# Reshaping a minibinder against ribonuclease H

## The starting design

The starting design is a 67-residue minibinder that lays its second strand alongside a strand of ribonuclease H from Sinocyclocheilus. The target sequence may cover just one domain of that protein.

Target: LTSLLKKDEPFVWSESQDTAMRMPTAYVDGCSYNQQGNLKAGAGVVWLNNDPCPPQQFKLGPHSSQYAEIAAILITLQFAASHNIKELFICTDSNYARLSFTCHLAGWKQNGFKTANNKPVKHQELFQACEAIVTEHDMIVYWKKVRGHSRQPGQDKDLNDQTDAIAKAGALHGES

Starting binder: EEITLDRLEPELDDDDDDDDDDDDYIFWMIVRNDKGRLVYVLYRRIGGHWYRFTFRNGKWTARRVRQ

Predicted structure:
Amino acid sequence: LTSLLKKDEPFVWSESQDTAMRMPTAYVDGCSYNQQGNLKAGAGVVWLNNDPCPPQQFKLGPHSSQYAEIAAILITLQFAASHNIKELFICTDSNYARLSFTCHLAGWKQNGFKTANNKPVKHQELFQACEAIVTEHDMIVYWKKVRGHSRQPGQDKDLNDQTDAIAKAGALHGES
Amino acid sequence: EEITLDRLEPELDDDDDDDDDDDDYIFWMIVRNDKGRLVYVLYRRIGGHWYRFTFRNGKWTARRVRQ
Repeated sequence: LTSLLKKDEPFVWSESQDTAMRMPTAYVDGCSYNQQGNLKAGAGVVWLNNDPCPPQQFKLGPHSSQYAEIAAILITLQFAASHNIKELFICTDSNYARLSFTCHLAGWKQNGFKTANNKPVKHQELFQACEAIVTEHDMIVYWKKVRGHSRQPGQDKDLNDQTDAIAKAGALHGES
Repeated sequence: EEITLDRLEPELDDDDDDDDDDDDYIFWMIVRNDKGRLVYVLYRRIGGHWYRFTFRNGKWTARRVRQ
């Protein structure tokens, strides 16, 4: 595959098209509990309208919440790749995850995964795995911010709350 | 025309005062350029207008996209 970056390529995006089209949409979340110094992490993935599958619950083991948030995205991308999904929404209330991918990853790849303070980027291996999947499968990821503190009821809040509960269950009870 | 941002996405809580979807959607893709190198491309809607961001020389630069 040899896609070229085109300077004058018209960008076409329409809210009416987005509303009329159903694209695989994943709500993702990761969490971690500290039980007497023992971390228990979990991830949850909920697909809008159970398409392509019902909610997915994962036990991640002894990892931080930041690890869990990125791992949930990796799991989502791996599943999408195995189902030949090349375009998807990833909805998250994690600014850490969203900003890491959309703002920082490009620079990290150029500088050998170092922070501004020249320290190794945490969870580099997860980011690299995600990048490899997106590149190998020519994916387009639409990031949608879900407001974790939103006071407005709605589908995003309901599905984000469901995904949070599933991640918690994964951390405490294992995969379902 | 061309905008250079010190930081593409600050650590903001601006979500609370935003009634439109300008900050809710980011198209994120990795494409190969003419030299076969991978390039990160973002599309974001800011102030009712779409911008294409490319990462060049250690910085994100943006150009307004015509419809």

Every structure and outcome here is a computed estimate, presumably a sensible one, and none has been measured.

Backbone hydrogen bonds join the binder's Asp24, Ile26 and Trp28 to the target's Lys145, Trp143 and Val141. On one face of the binder's sheet, Trp28, Ile30, Tyr40, Leu42, Phe55 and Trp60 meet the target helices that carry Thr102 and Val134. On the other, Phe27, Tyr43 and Trp50 gather around the target's Phe11. Each trial alters the running best and is compared with it.

## An outer loop and the pairing strand

What happens when Arg7, in a binder loop, becomes glutamine? R7Q is predicted to be neutral. Neither side chain makes a steady contact with the target, so the lost positive charge probably has no partner to miss it. The neighboring Leu8 slips off the target's Cys103 at no evident cost, and the starting design remains the running best.

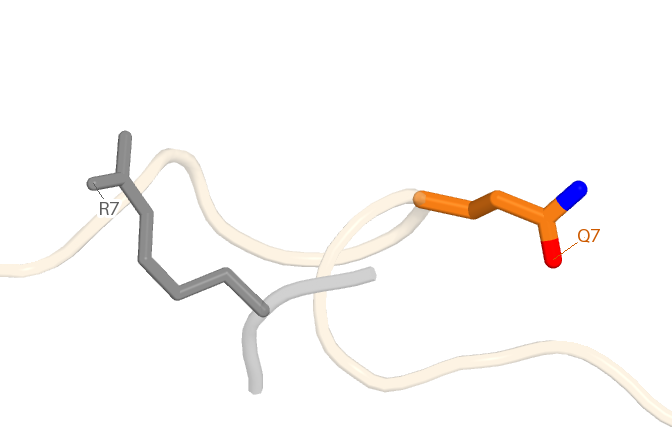
R7Q, with the old binder laid onto the new pose and no target residue near enough to draw; close-ups show the old side chain in gray, the new in orange and target residues in blue. In every panel, a dashed line is a polar contact in that particular model; a bond that most other predictions lack is treated as absent in the text.

How do M29A and I30N fare together on the pairing strand? The pair is computed to be unfavorable, and the variant cannot be placed on the target with confidence. In the running best, Met29 rests against the target's Ile140 and Ile30 against its Val134. Alanine shortens one hydrophobic side chain and asparagine makes the other polar, so either could weaken the fit, but this trial cannot apportion the blame.

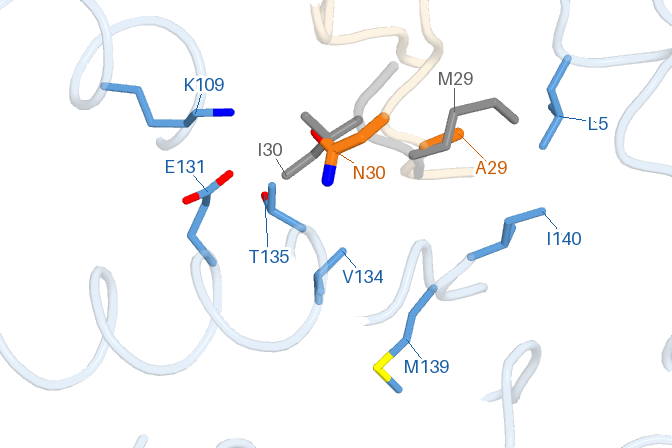
M29A and I30N, with target residues including Val134, Thr135 and Ile140.

What about valine in place of the binder's Trp28, on the same strand? W28V is predicted to be deleterious, and no reliable binding arrangement emerges. The tryptophan lies among the target's Phe101, Thr102, Leu105, Val134, Val141 and Trp143, and donates a hydrogen bond to the backbone of Phe101. Valine suits a strand, but it is probably too small for this pocket, and its side chain cannot hydrogen-bond.

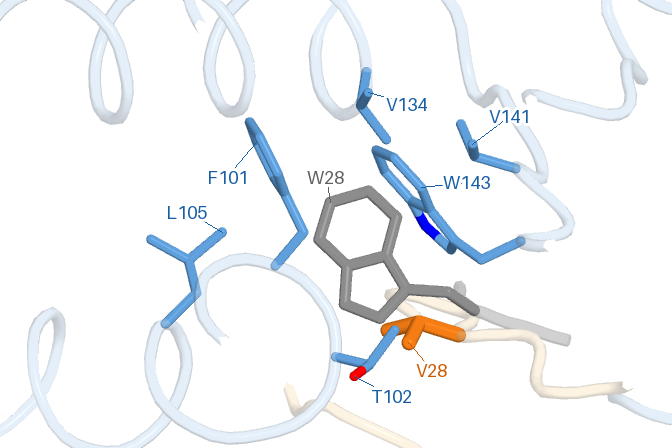
W28V, amid the target's Phe101, Thr102, Leu105, Val134, Val141 and Trp143.

Does it matter whether position 33, farther along this binder strand, carries a charge? N33D is predicted to be beneficial and becomes the running best. Neither asparagine nor aspartate holds a steady target contact, although the binder's Ile30 now also reaches the target's Glu131. The effect may be indirect, and the contacts do not really explain it.

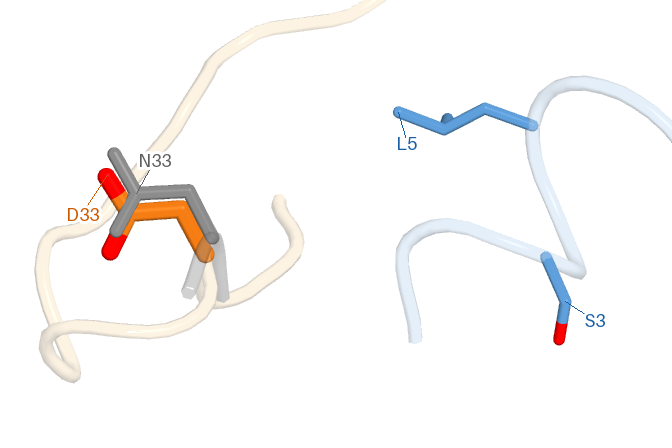
N33D, near the target's Ser3 and Leu5.

And if the binder's Ile26 is one carbon smaller? The computed effect of I26V is favorable, so it is carried forward with Asp33. Isoleucine leans on the target's Thr102, whereas valine leans on Trp143, and both keep the backbone hydrogen bond to Trp143. The binder's Ile30 gives up a contact with the target's Thr135. Valine preserves the branched shape that strands prefer, and its smaller bulk may let the paired strands settle more comfortably.

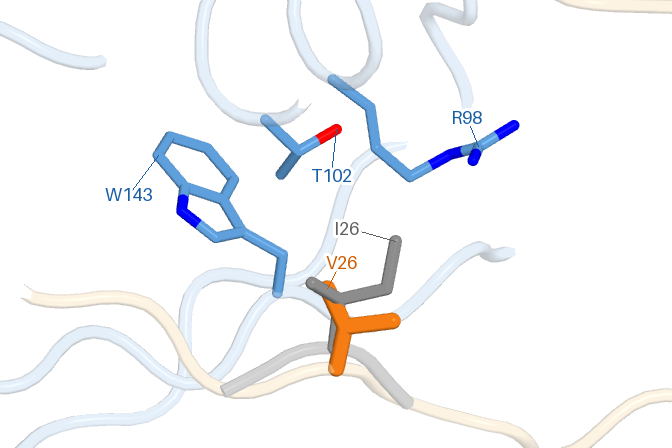
I26V, beside the target's Arg98, Thr102 and Trp143.

## Position 28 and its surroundings

How does a polar side chain do at binder position 28? W28Q is predicted to be strongly deleterious, and the binder's placement becomes uncertain. Glutamine could in principle donate a hydrogen bond to the target's Phe101 backbone, as tryptophan does. It has no broad ring to cover Leu105, Val134 and Val141, however, which suggests that a donor alone is not enough here.

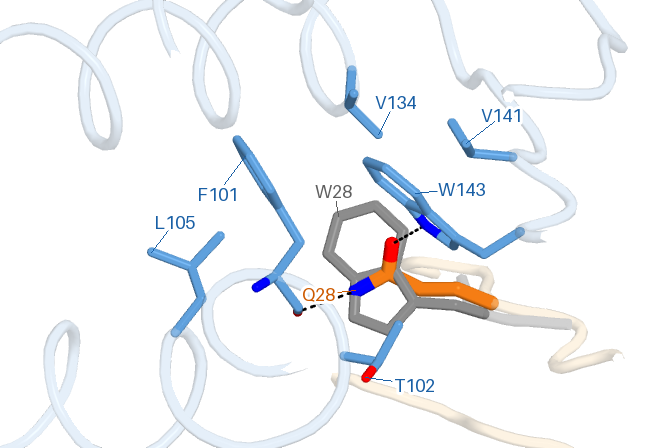
W28Q, with the target's Phe101, Leu105, Val134 and Trp143 among the residues drawn.

What if W28Q comes with V65L, in the binder's tail? This combination is computed to be highly unfavorable, again without a trustworthy model of the complex. Val65 touches the target's Phe11 in the starting design but has no steady contact in the running best. Removing the tryptophan is enough to account for the result, so we learn only that leucine in the tail does not compensate.

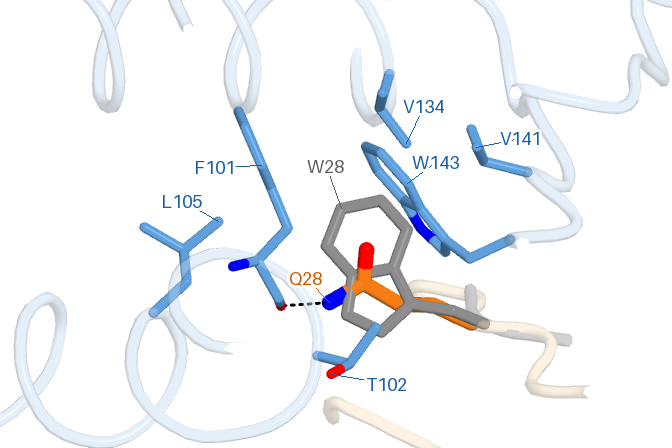
W28Q from the variant that also carries V65L, with the target's Phe101, Val141 and Trp143 and their neighbors.

Suppose W28Q is paired instead with D23Y, in the binder's acidic loop: what then? The prediction is strongly deleterious, and the docking stays unresolved. Asp23 has no steady target partner, and an aromatic ring added in that loop would hardly be expected to fill the pocket Trp28 vacates. Any separate effect of the tyrosine is masked.

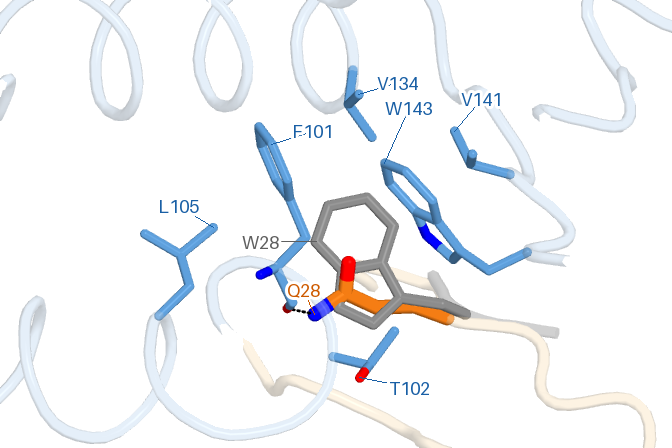
W28Q from the variant that also carries D23Y, among target residues including Thr102, Leu105 and Val134.

How does leucine, a sizable hydrophobic residue, compare with the binder's Trp28? W28L is computed to be very unfavorable and yields no dependable placement. Leucine matches the greasy character of the pocket but lacks both the flat ring and the donor to the target's Phe101. Taken with valine and glutamine, it suggests that the site needs tryptophan's size and shape, perhaps together with its hydrogen bond. The running best keeps Trp28.

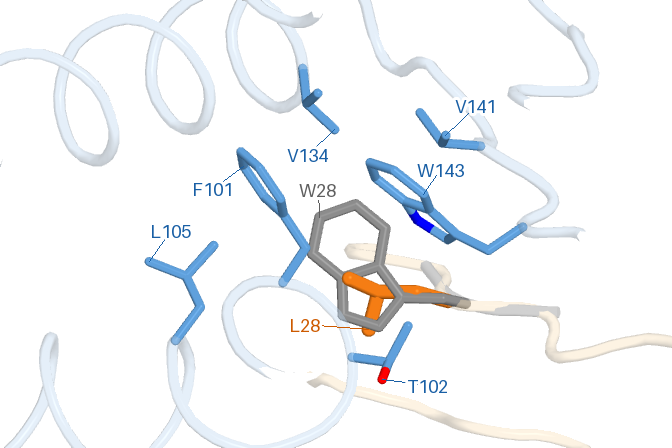
W28L, in the pocket formed by the target's Phe101, Thr102, Leu105, Val134, Val141 and Trp143.

## The Phe11 contact and the rim

What does glutamate do in place of Tyr43, on the binder's third strand? Y43E is predicted to be deleterious. The tyrosine only grazes the target's Asp8 and Phe11, while the glutamate lies against Phe11 and hydrogen-bonds to its backbone. But the binder shifts, so that its Tyr25 loses the target's Tyr142 and its Val26 loses side-chain contact with Trp143. The local gain seems to come at the expense of the strand pairing's snug fit, and a negative charge near the target's Asp8 may also be unwelcome.

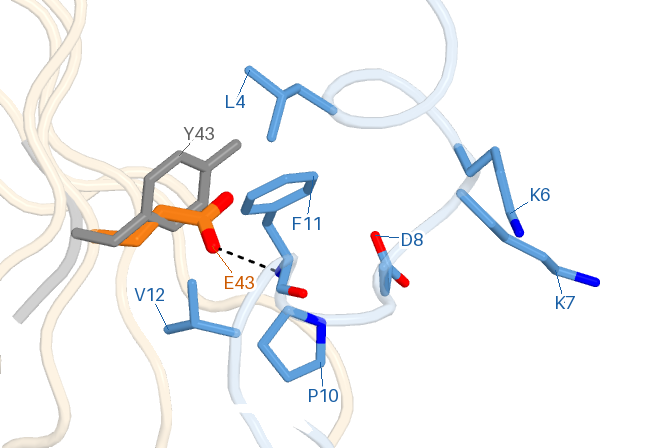
Y43E, beside the target stretch that includes Asp8, Pro10 and Phe11.

What comes of two binder loop changes at once, L12I and D34R? Together they are computed to be unfavorable. Leu12 brushes the target's Arg98, and Asp34 brushes its Leu1 and Leu4. Neither replacement keeps a steady contact, and the binder sits differently. Such faint contacts explain little, and we cannot tell whether the altered branching at 12 or the reversed charge at 34 is responsible.

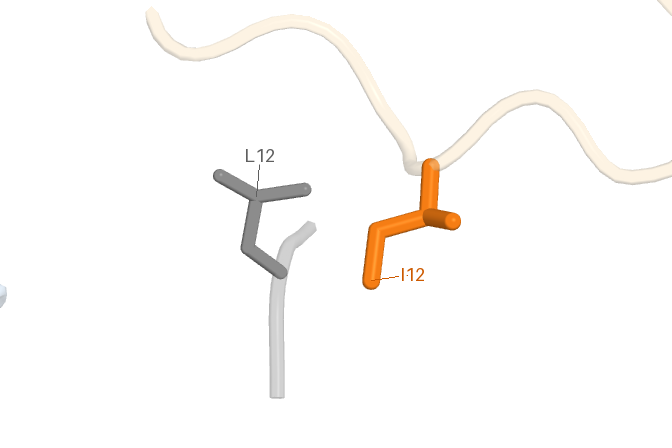
L12I, with the old binder laid onto the new pose and no target residue close enough to show.

How does methionine serve in place of Arg32, on the binder's pairing strand? R32M is predicted to be strongly deleterious. Arginine makes only glancing contact with the target's Thr135, and methionine makes no steady one. The binder moves, and its Leu12 comes to rest on the target's Leu99. The contacts do not account for so large an effect, though arginine may help hold the binder's own shape or charge balance.

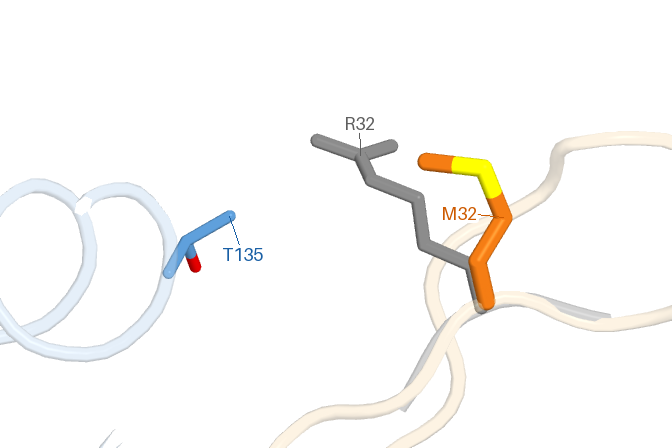
R32M, next to the target's Thr135.

What follows from removing one charge in the binder's long run of aspartates? D20S comes out neutral in the prediction and is not kept. Neither aspartate nor serine engages the target steadily. With so many acidic neighbors remaining, one charge fewer probably makes little difference.

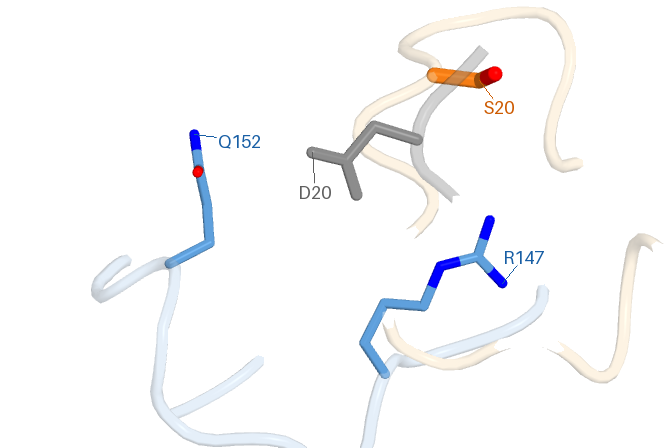
D20S, near the target's Arg147 and Gln152.

## Position 27 and the outlying residues

What if arginine enters the binder both on the pairing strand and in the loop after it, through F27R and D34R? The pair is predicted to be strongly beneficial and becomes the running best. Phe27 lies against the target's Phe11, Ile140 and Tyr142. Arg27 keeps those contacts and adds a hydrogen bond to Tyr142, plausibly because its long stem can lie along hydrophobic groups while its tip bonds. Arg34 gives up the aspartate's faint contacts with the target's Leu1 and Leu4, and Val26 loses side-chain contact with the target's Trp143. Arg27 offers the more visible explanation, but neither change is tested alone, so the credit belongs to the pair.

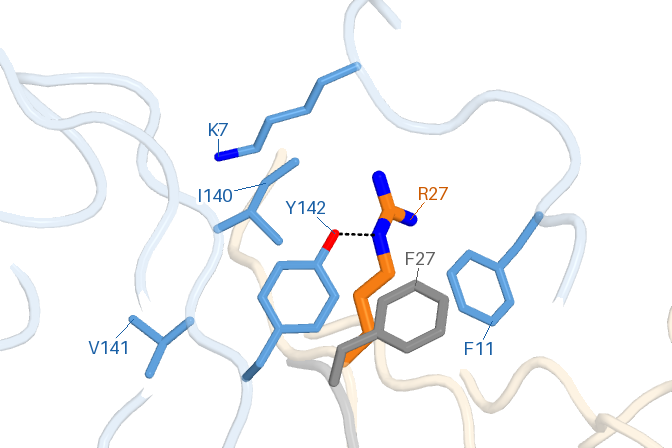
F27R, with target residues including Phe11, Ile140 and Tyr142.

What does D23Y do on its own, with the binder's Trp28 in place? It is computed to be neutral and is left behind. Aspartate and tyrosine alike just skim the target's Lys144, so this loop position appears to need neither the charge nor the ring. Elsewhere, the binder's Val31 gains contact with the target's Leu5, while its Tyr43 loses a hydrogen bond to the backbone of the target's Glu9.

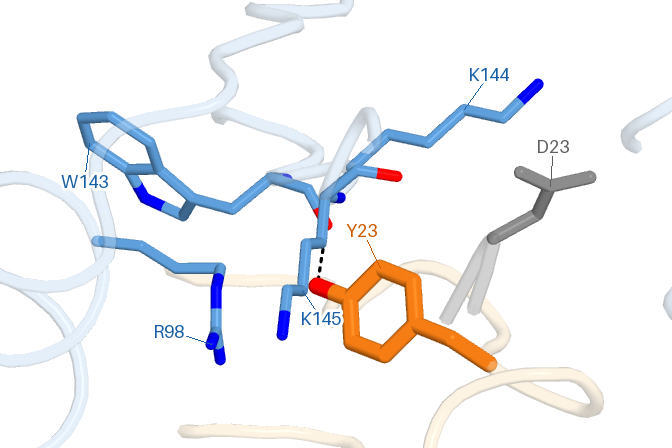
D23Y, with the old binder laid onto the new pose, near the target's Arg98, Trp143, Lys144 and Lys145.

And if the charge at binder position 27 is reversed? The predicted effect of R27E is severely deleterious, with no convincing placement of the binder. Arginine spans the target's Phe11, Ile140 and Tyr142, as phenylalanine does in earlier designs. Glutamate offers less surface to cover them and brings a negative charge to a largely hydrophobic patch, either of which could explain the loss. The position evidently matters, though this does not tell us how much arginine gains over phenylalanine.

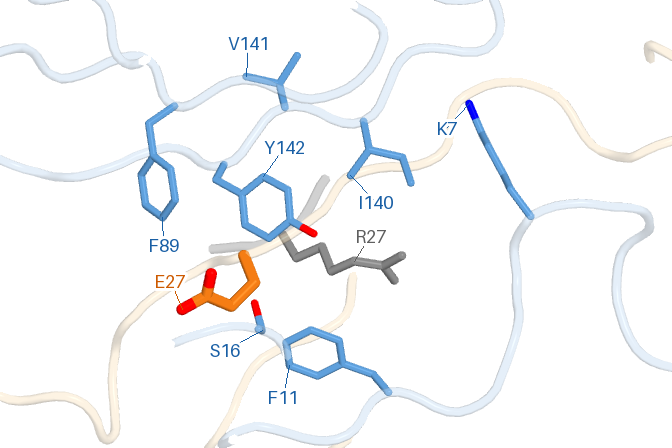
R27E, laid onto the earlier design's pose, with the target's Phe11, Ile140 and Tyr142 among the residues drawn.

Does the binder's first strand respond to threonine in place of Leu5? L5T is predicted to be neutral, so the running best stands. Neither residue has a steady target contact, and threonine is generally comfortable in strands. The binder's Leu38 loses the target's Thr135, and Tyr43 loses its bond to the backbone of the target's Glu9, without apparent penalty.

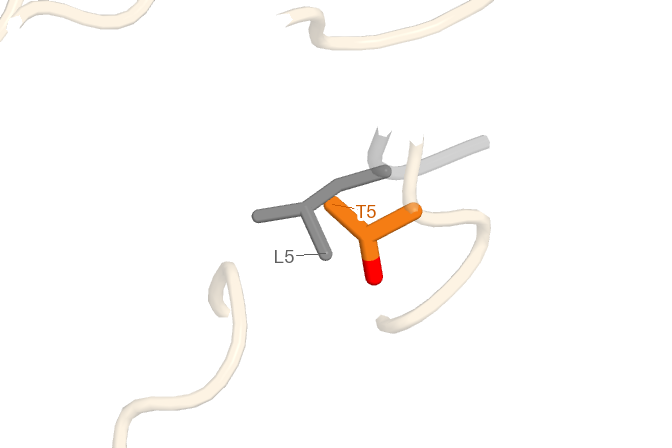
L5T, with no target residue near enough to be drawn.

What happens when the binder's Glu9 is trimmed to alanine? E9A is computed to make no real difference and is not carried forward. This loop glutamate forms a salt bridge with the target's Arg98 in the starting design, but in the running best it merely grazes Leu99. Alanine has no steady contact, and there is presumably little left for it to lose.

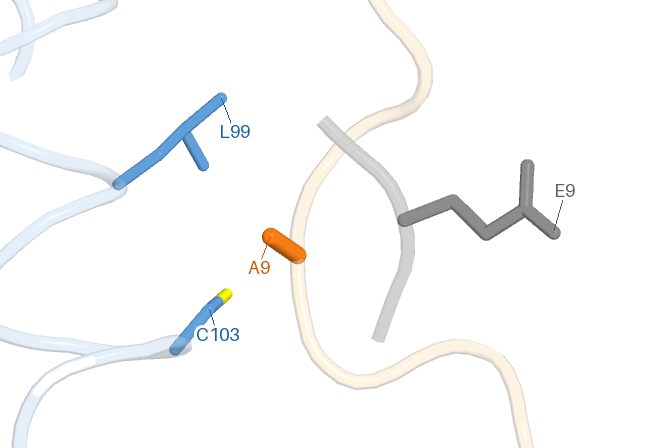
E9A, with the old binder laid onto the new pose, near the target's Leu99 and Cys103.

## What this target wants

The best design overall carries I26V, F27R, N33D and D34R. It is predicted to be a large improvement on the start, and its interface is modelled with confidence.

Final binder: EEITLDRLEPELDDDDDDDDDDDDYVRWMIVRDRKGRLVYVLYRRIGGHWYRFTFRNGKWTARRVRQ

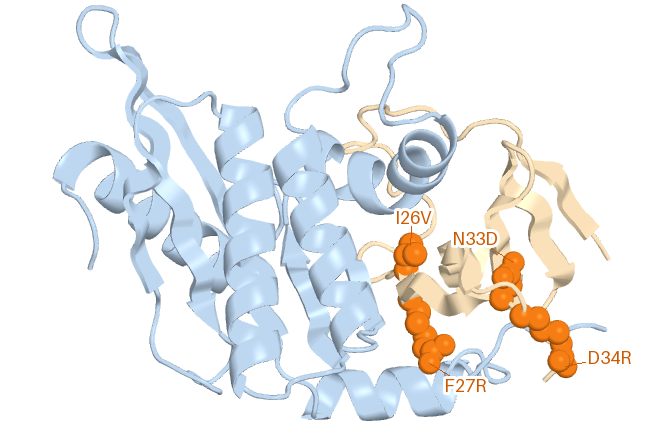
The whole final complex, with the target in pale blue, the binder in pale orange and the side chains that differ from the start as orange spheres.

The predictions favor a binder strand that pairs with the target's Val141 and Trp143 and anchors Trp28 in the pocket beside Phe101 and Leu105. They prefer valine to isoleucine at binder position 26. Position 27 suits a side chain large enough to cover the target's Phe11, Ile140 and Tyr142, with arginine doing best in the company of Arg34. The predictions also favor keeping the hydrophobic pair Met29 and Ile30, along with Arg32 and Asp33, although contacts do not explain those last two.

Around this core, the binder's Tyr43 and Trp50 rest on the target's Phe11, while Tyr40, Phe55 and Trp60 cover the helical surface around Ala106. Salt bridges link the binder's Asp22 and Arg52 to the target's Arg151 and Asp8. Of these supporting positions, only 43 is tested.

Binder positions 5, 7, 9, 20 and 23 tolerate the substitutions tried. The predictions argue against smaller side chains at 28, glutamate at 27 or 43, and methionine at 32, and against any new contact that comes at the cost of the fit along the paired strands.